# Fitting a Helical Minibinder to an IS200-like Transposase Domain

The surface this binder covered had three parts: the face of a few β-strands, a helix beside them, and the neighbouring loops. It belonged to a bacterial transposase IS200-like domain-containing protein, and a 64-residue minibinder lay across it with two helices.

The target sequence: MKFFMPRIGRAVAAGFPHHVIQRGNNREQVFFKEKDRKQYLSLLKKYSVKWKSSIIAYCLMNNHVHLLTKPESDESLFKMMQGLTLCYTQHINRTYQRTGRLWESRYHSCIVDHEKYLWAVARYIEQNPVRAGLVKNRNIGVRSTHHTKL

The starting binder: SLSKEEMYGVMASWDELKDEKAEDKELTAKGDALLNQMMEAFVDGDVEAFIETKDKLAELIKNN

The two are predicted to dock like this:
């Protein structure tokens, strides 16, 4: 799978937060039960640690996800998403006796290169009513009323 | 086309106004609804809806 981004967001900027969006194929649900969200978060933790792309915030909607993540290297984001997406799709297909694509063929990613934009995006993500959380970050100043450790 | 920089700028400006005028619940509800609509349009790739809601939110901010 090749890393693909919109023209102005084509490159990964290691060390900067990225706002990542990935939606279900044909806008269909990707989370069906709470156990699916728990599985996604478990895989998110596994692959974010493995590929060193720290998770700042997340929001797991019914048919898409928002992640705010800071990759340490140029390949960290791609590798994290590749493993996470593959394993989560396998979980869903096995659990619900599905075949084929769960997600659209690519995620969208935007570099967040200004601290006030980071704060605004993080606050938007945290306030989402479905399943959202902030992961404590050492120096970005984000406050949260809902916290899930990763 | 979708402008990520304009989106984040409007989000940041709304975040600041929301904090400044936290007591105005009607303004807060209106702005949060526009923000949610703008983000949903961005996720869906709906360029027309994105521009419309971004401009409405920017106008709301300008007028308050």
């Amino acid at each position: 799978m090749k890393f693909f981004m919109p023209r102005i967001g084509r490159a990964v900027a290691a060390g900067f937060p990225h706002h990542v969006i990935q939606r279900g194929n044909n806008r269909e649900q990707v989370f069906f039960k709470e156990k699916d969200r728990k599985q996604y978060l478990s895989l998110l933790k596994k692959y974010s640690v493995k590929w060193k792309s720290s998770i700042i915030a997340y929001c797991l909607m019914n048919n898409h996800v928002h992640l705010l993540t800071k990759p340490e290297s140029d390949e960290s984001l791609f590798k994290m998403m590749q493993g996470l997406t593959l394993c989560y799709t396998q979980h869903i297909n096995r659990t619900y006796q599905r075949t084929g694509r769960l997600w659209e063929s690519r995620y969208h990613s935007c570099i967040v290169d200004h601290e006030k934009y980071l704060w605004a995006v993080a606050r938007y993500i945290e306030q989402n009513p479905v399943r959202a959380g902030l992961v404590k970050n050492r120096n970005i100043g984000v406050r949260s009323t809902h916290h899930t450790k990763l | 086309s979708l402008s990520k920089e304009e989106m984040y700028g409007v989000m940041a400006s709304w975040d600041e106004l929301k904090d400044e005028k936290a007591e105005d619940k009607e303004l807060t509800a209106k702005g949060d609804a526009l923000l949610n609509q703008m983000m949903e349009a961005f996720v869906d790739g709906d360029v027309e809806a994105f521009i419309e809601t971004k401009d409405k939110l920017a106008e709301l901010i300008k007028n308050n």

Every structure was computed, and every change in binding reflects a prediction of the mutant's interface, not a measurement. A script chose swaps in the binder, two at a time, and each mutant was compared with the incumbent, the best design so far.

## The strand face and the neighbouring helix

We began with N36->Y and V43->A. On the binder's second helix, N36 grazed the target's Y124, while V43 rested against target I21 and H64 and made a backbone hydrogen bond to R23. Predicted binding was diminished. The mutant could not be placed reliably; alanine may have left the strand face underfilled, or tyrosine may have crowded Y124.

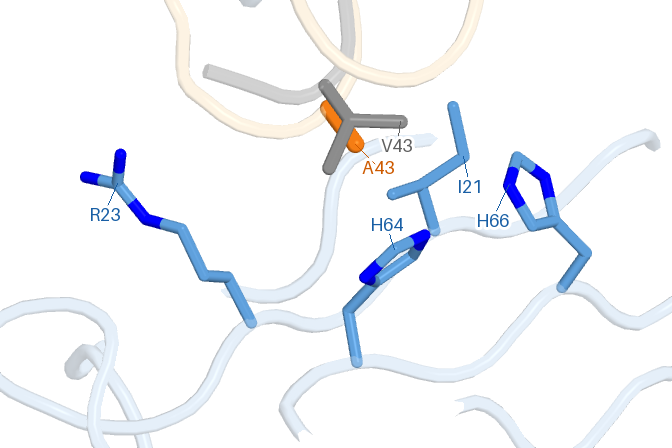
V43->A near target I21, R23, H64 and H66, with the old side chain gray, the new one orange and target residues blue. Throughout, dashed lines are the polar contacts of just the one model drawn; some don't hold up in repeat predictions, and the text doesn't count them.

Next came A12->D and V43->L. The binder's A12, on its first helix, lay against target K116 and Y117, and V43 against I21 and H64. The pair was likely very detrimental to binding. No trustworthy arrangement emerged, but a charge at a close packing site and a differently branched side chain were both plausible culprits.

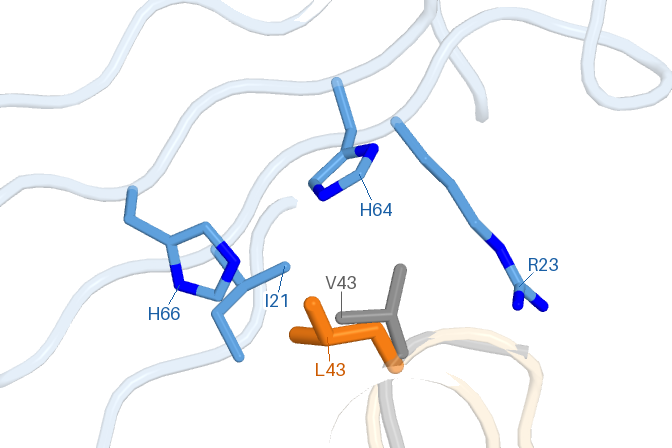
V43->L laid onto the earlier pose, near target I21, R23, H64 and H66.

We then looked at M11->F and D44->E. The binder's M11 nestled among target A120, V121 and Y124; D44 formed a salt bridge with R27 and backbone hydrogen bonds to R23 and R27. The predicted call was sharply reduced binding. The docking became uncertain. Perhaps a rigid ring could not follow methionine's path, or the longer acid overshot its partner.

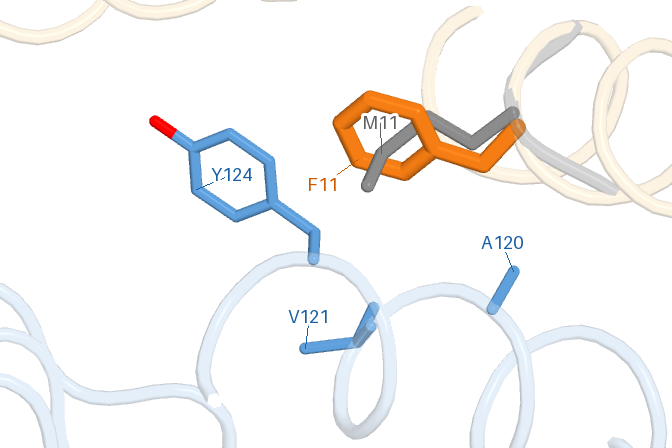
M11->F laid onto the earlier pose, near target A120, V121 and Y124.

Y8->M came with V43->Y. The binder's Y8 hydrogen-bonded to target H19 and packed against C110, Y117 and V121, while V43 covered I21. For this variant, predicted affinity declined steeply. With no dependable complex to inspect, I could only suspect the loss of Y8's ring and hydroxyl, or excess bulk at 43.

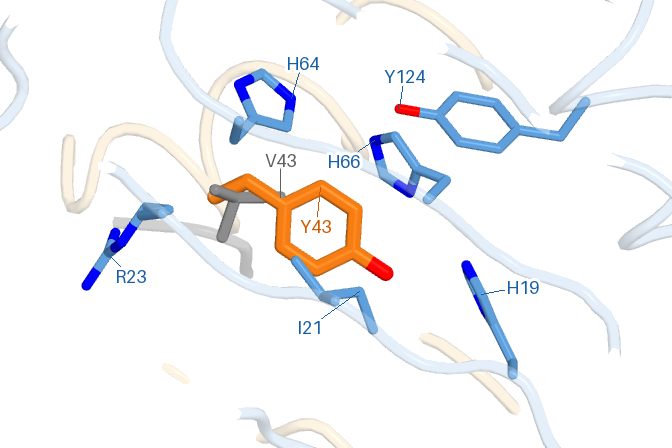
V43->Y near target H19, I21, R23, H64, H66 and Y124.

## Around the target's Y117

Y8->F and A12->Y changed two binder residues that both leaned on target Y117. In this binder, the swaps reduced predicted binding. The placement was again doubtful. Phenylalanine lacks the hydroxyl for a bond to H19, and tyrosine needs far more room than alanine, so either could have mattered.

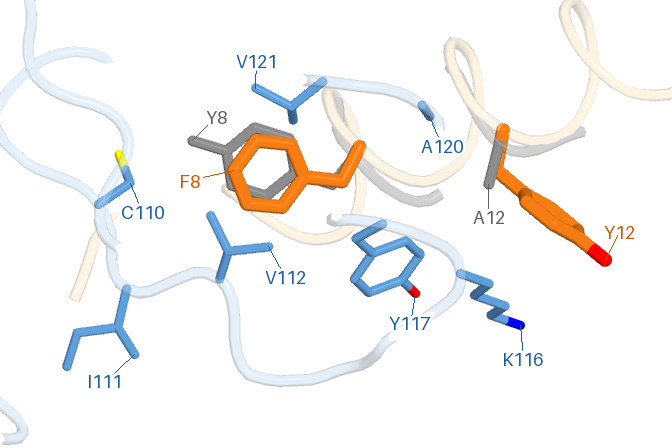
Y8->F and A12->Y near target C110, V112, K116, Y117, A120 and V121.

Another mutant combined Y8->W, at the binder's link to target H19, with V43->E, over target I21. Modelled binding was greatly diminished. No convincing fit was found. Tryptophan may have been too wide, and a carboxylate would be costly to bury against isoleucine.

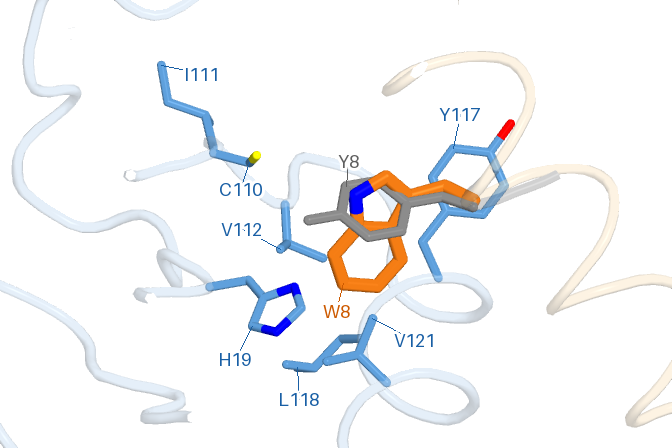
Y8->W laid onto the earlier pose, near target H19, C110, Y117 and V121.

Y8->R was paired with D19->Y. Here the binder's Y8 sat against target C110, Y117 and V121, and its D19 formed a salt bridge with R123. The combination was likely strongly detrimental. The model settled on no clear complex, plausibly because a charge entered a largely nonpolar patch while an existing charge pair was removed.

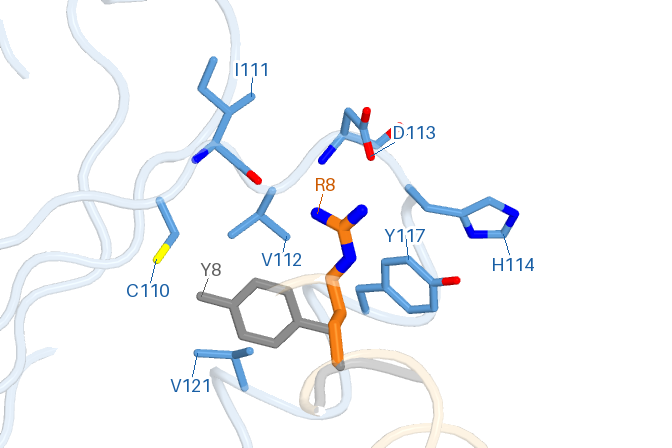
Y8->R laid onto the earlier pose, near target C110, V112, D113, Y117 and V121.

## The edges of the interface

We looked next at L2->F, in the binder's opening loop, and E5->D, early in its first helix. Neither old residue touched the target consistently. The prediction was enhanced binding, and this mutant became the incumbent. F2 only brushed target F3, and D5 brushed Y117. Elsewhere, the binder's K4 gained a hydrogen bond to the backbone of target I111, and D44 a salt bridge with R23. The benefit may therefore have come indirectly, from a small change in seating.

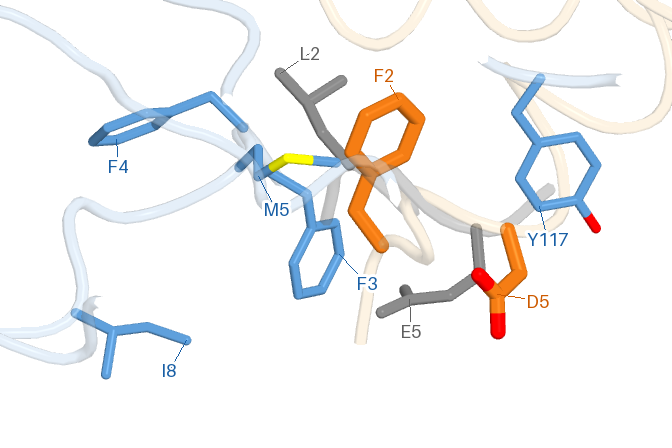
L2->F and E5->D near target F3, F4, M5, I8 and Y117.

F2->L then gave up the light touch on target F3, while K25->L changed a second-helix residue with no steady target contact. For this variant, computed affinity fell sharply. The binder lost its well-defined position, which such marginal contacts did not explain.

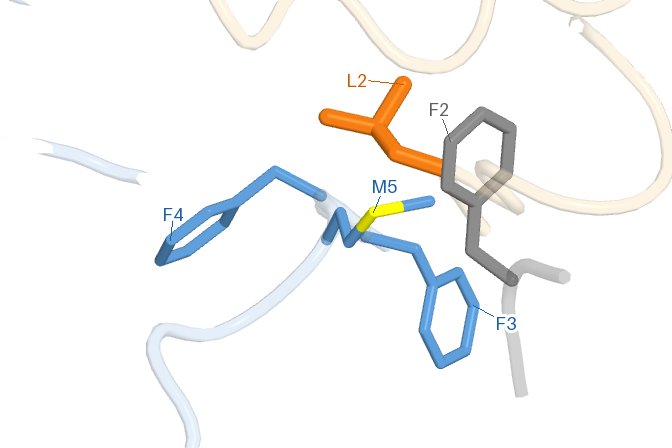
F2->L laid onto the earlier pose, near target F3, F4 and M5.

D5->S and V43->L altered the binder's faint contact with target Y117 and its packing on I21 and H64. Together they lowered predicted binding. S5 still skimmed Y117, but L43 met I21 and H108, and the binder shifted. Its K4 lost the bond to I111, and D44 lost its backbone bond to R23 and its packing on R27. Leucine's shape may have displaced the helix, though serine could have contributed.

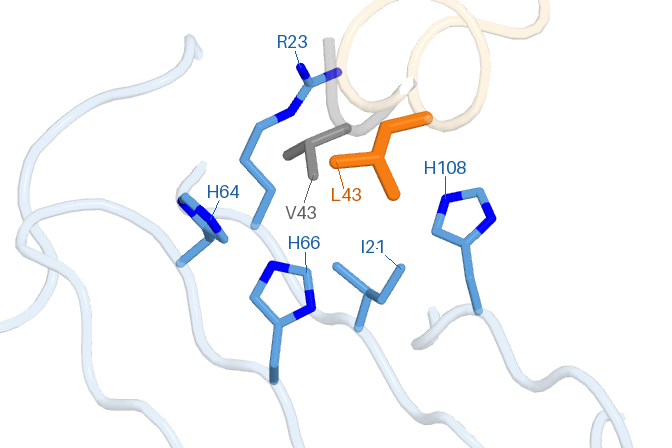
V43->L near target I21, R23, H64, H66 and H108.

## The target's arginines and Y124

D19->E and D44->Y addressed the binder's salt bridges, from D19 to target R123 and from D44 to R23 and R27. Predicted binding was much diminished. The geometry was too uncertain to read, but tyrosine could not supply the negative charge that suited those paired arginines.

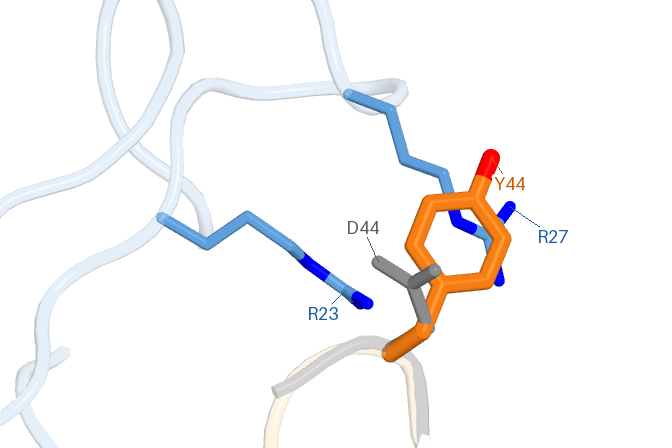
D44->Y laid onto the earlier pose, near target R23 and R27.

Then came D15->W and N36->D. The binder's D15 packed against target A120 and R123, forming a salt bridge with the latter; N36 just reached Y124. The pair was likely highly beneficial, and it became the incumbent. W15 spread across A120, R123 and Y124 and hydrogen-bonded to the backbone of A120, while D36 still only grazed Y124. The binder's A12 and M39 gave up some packing. I would infer that the broad indole outweighed the lost salt bridge, although neither swap was tested alone.

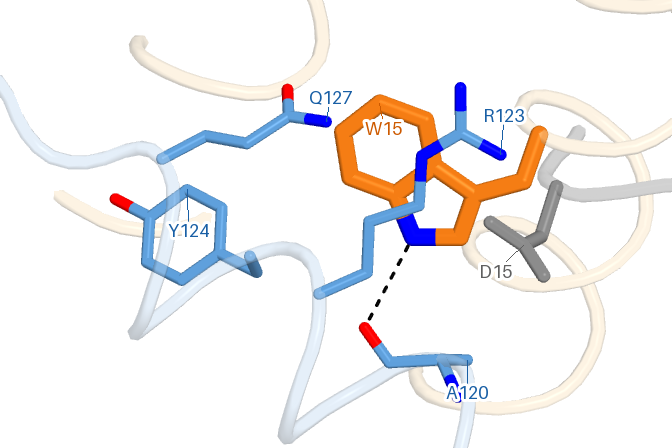
D15->W near target A120, R123, Y124 and Q127.

## From the D113 loop across the strands

We looked at Y8->V with F42->Y. The binder's Y8 still bonded to target H19 and packed on C110, Y117 and V121, while F42 touched M5 and I21. The predicted call was a large loss of binding. V8 reached only K116 and Y117, and Y42 lay against target F4, P6 and I21. Valine was probably too short to connect the target's strands and helix as tyrosine had.

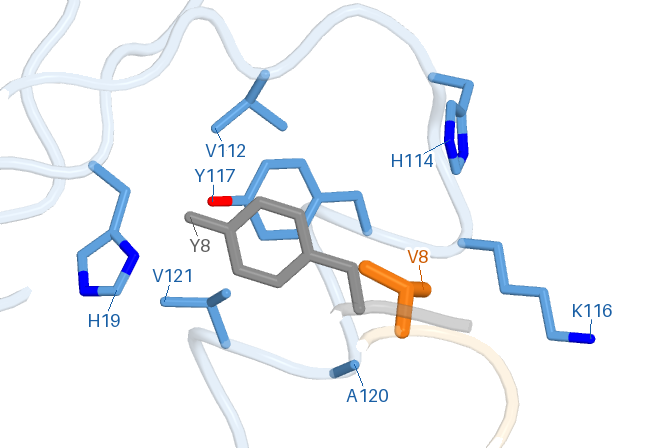
Y8->V near target H19, V112, K116, Y117, A120 and V121.

K4->T and D5->T followed. The binder's K4 packed on target C110 and bonded to the I111 backbone; D5 lay on Y117, near the like-charged D113. For this variant, predicted affinity held about steady, and the incumbent stayed. The threonines kept the packing, and the binder's Y8 gained contact with V112. Relief of charge repulsion may have offset the lost hydrogen bond.

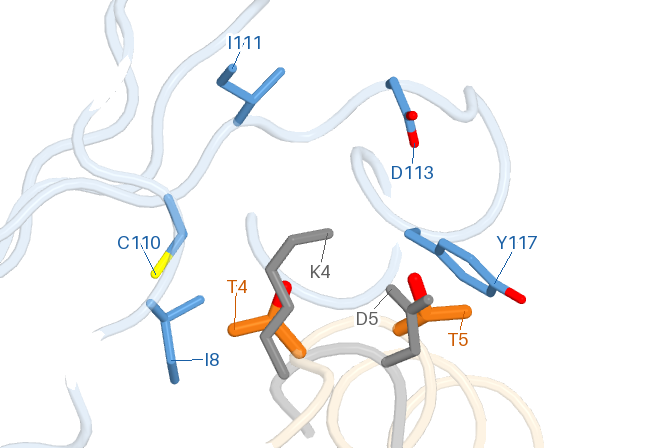
K4->T and D5->T near target I8, C110, I111, D113 and Y117.

F2->L returned, now with V43->I. The binder's F2 brushed target F4, and V43 packed on I21, R23 and H64. In this binder, the swaps boosted predicted binding, giving a new incumbent. L2 made no lasting contact, and I43 packed only on I21. Some contacts went, including that of the binder's F42 with I21, but its D36 gained a hydrogen bond to target Y124, D32 reached R131, and M39 met H19.

Isoleucine keeps valine's β-branch, which leucine lacks, and may have seated the second helix better. The earlier drop with F2->L thus seemed to reflect either K25->L or the different background.

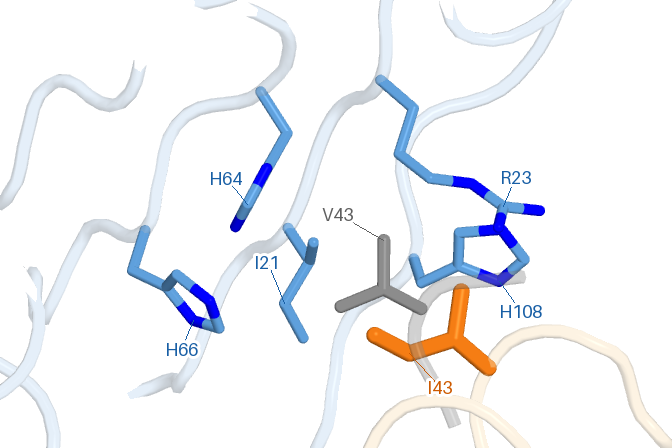
V43->I near target I21, R23, H64, H66 and H108.

K4->R and D19->E both conserved charge. The binder's K4 touched target C110, bonded to the I111 backbone and now paired with D113, while D19 paired with R123. Modelled binding was sharply diminished. R4 kept only the C110 packing, whereas E19 retained its salt bridge. Because threonine at 4 had also lost the I111 bond at little apparent cost, these contacts did not fully explain the fall. D19->E, present in both this drop and an earlier one, remained a suspect.

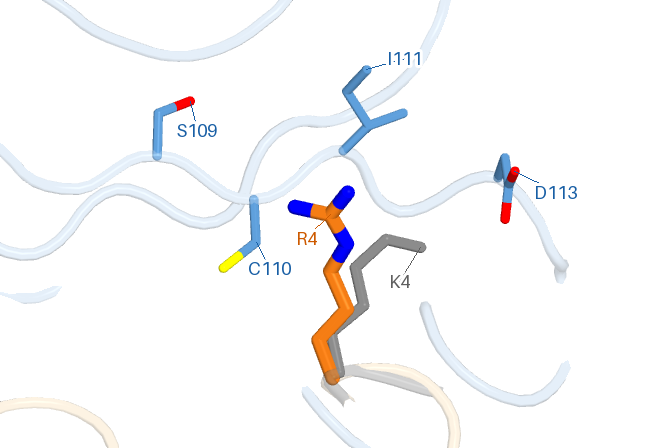
K4->R near target S109, C110, I111 and D113.

E40->K and F42->M changed the binder's salt bridge to target R27 and its packing on C110. The pair was likely very detrimental to binding. K40 made no stable contact, M42 turned to target F4, M5 and I21, and the binder's Y8 lost C110. Reversing the charge beside R27 probably hurt, and so may the loosened packing around C110.

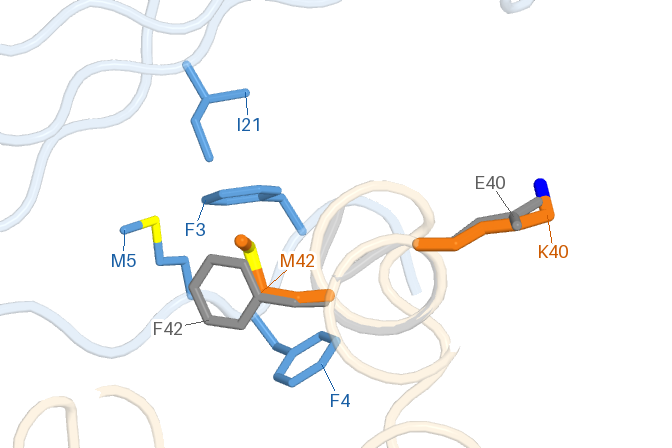
F42->M and E40->K, with the old binder laid onto the new pose, near target F3, F4, M5 and I21.

## What this surface wants

The best design carried E5->D, D15->W, N36->D and V43->I, with position 2 back to leucine. It had a confidently modelled interface and was predicted to bind far better than the start.

Its sequence: SLSKDEMYGVMASWWELKDEKAEDKELTAKGDALLDQMMEAFIDGDVEAFIETKDKLAELIKNN

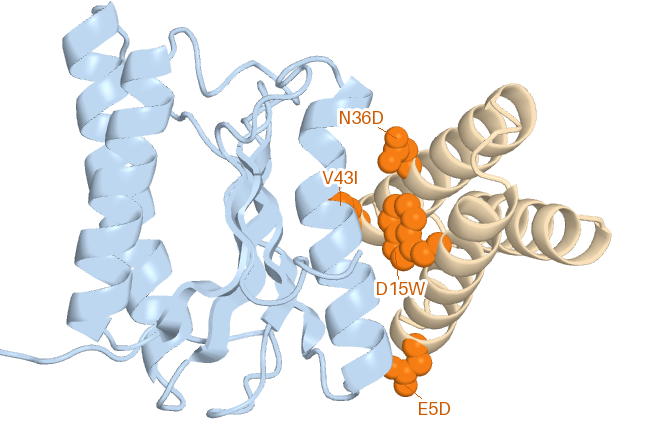
The whole final complex, with the target pale blue, the binder pale orange and side chains that differ from the start as orange spheres.

The predictions favored a closely fitted, largely nonpolar centre. On the binder's first helix, that meant tyrosine at 8 to bond with target H19 and cover Y117, methionine at 11 and tryptophan at 15 over A120 and Y124, and a small residue at 12. On the second, L35 and M39 covered target Y124, phenylalanine at 42 met C110, and a β-branched residue at 43, preferably isoleucine, sat on I21.

Around that centre, they favored acids facing the target's arginines: binder D19 for R123, D36 for R131, E40 for R27, and D44 for R23 and R27. Binder positions 4 and 5 tolerated a pair of threonines.

The changes to avoid were replacing Y8 or F42, putting a tiny, aromatic, charged or leucine side chain at 43, and lengthening, neutralizing or reversing the acids at 19, 40 and 44. Since all swaps came in pairs, these preferences remained inferences from predicted binding.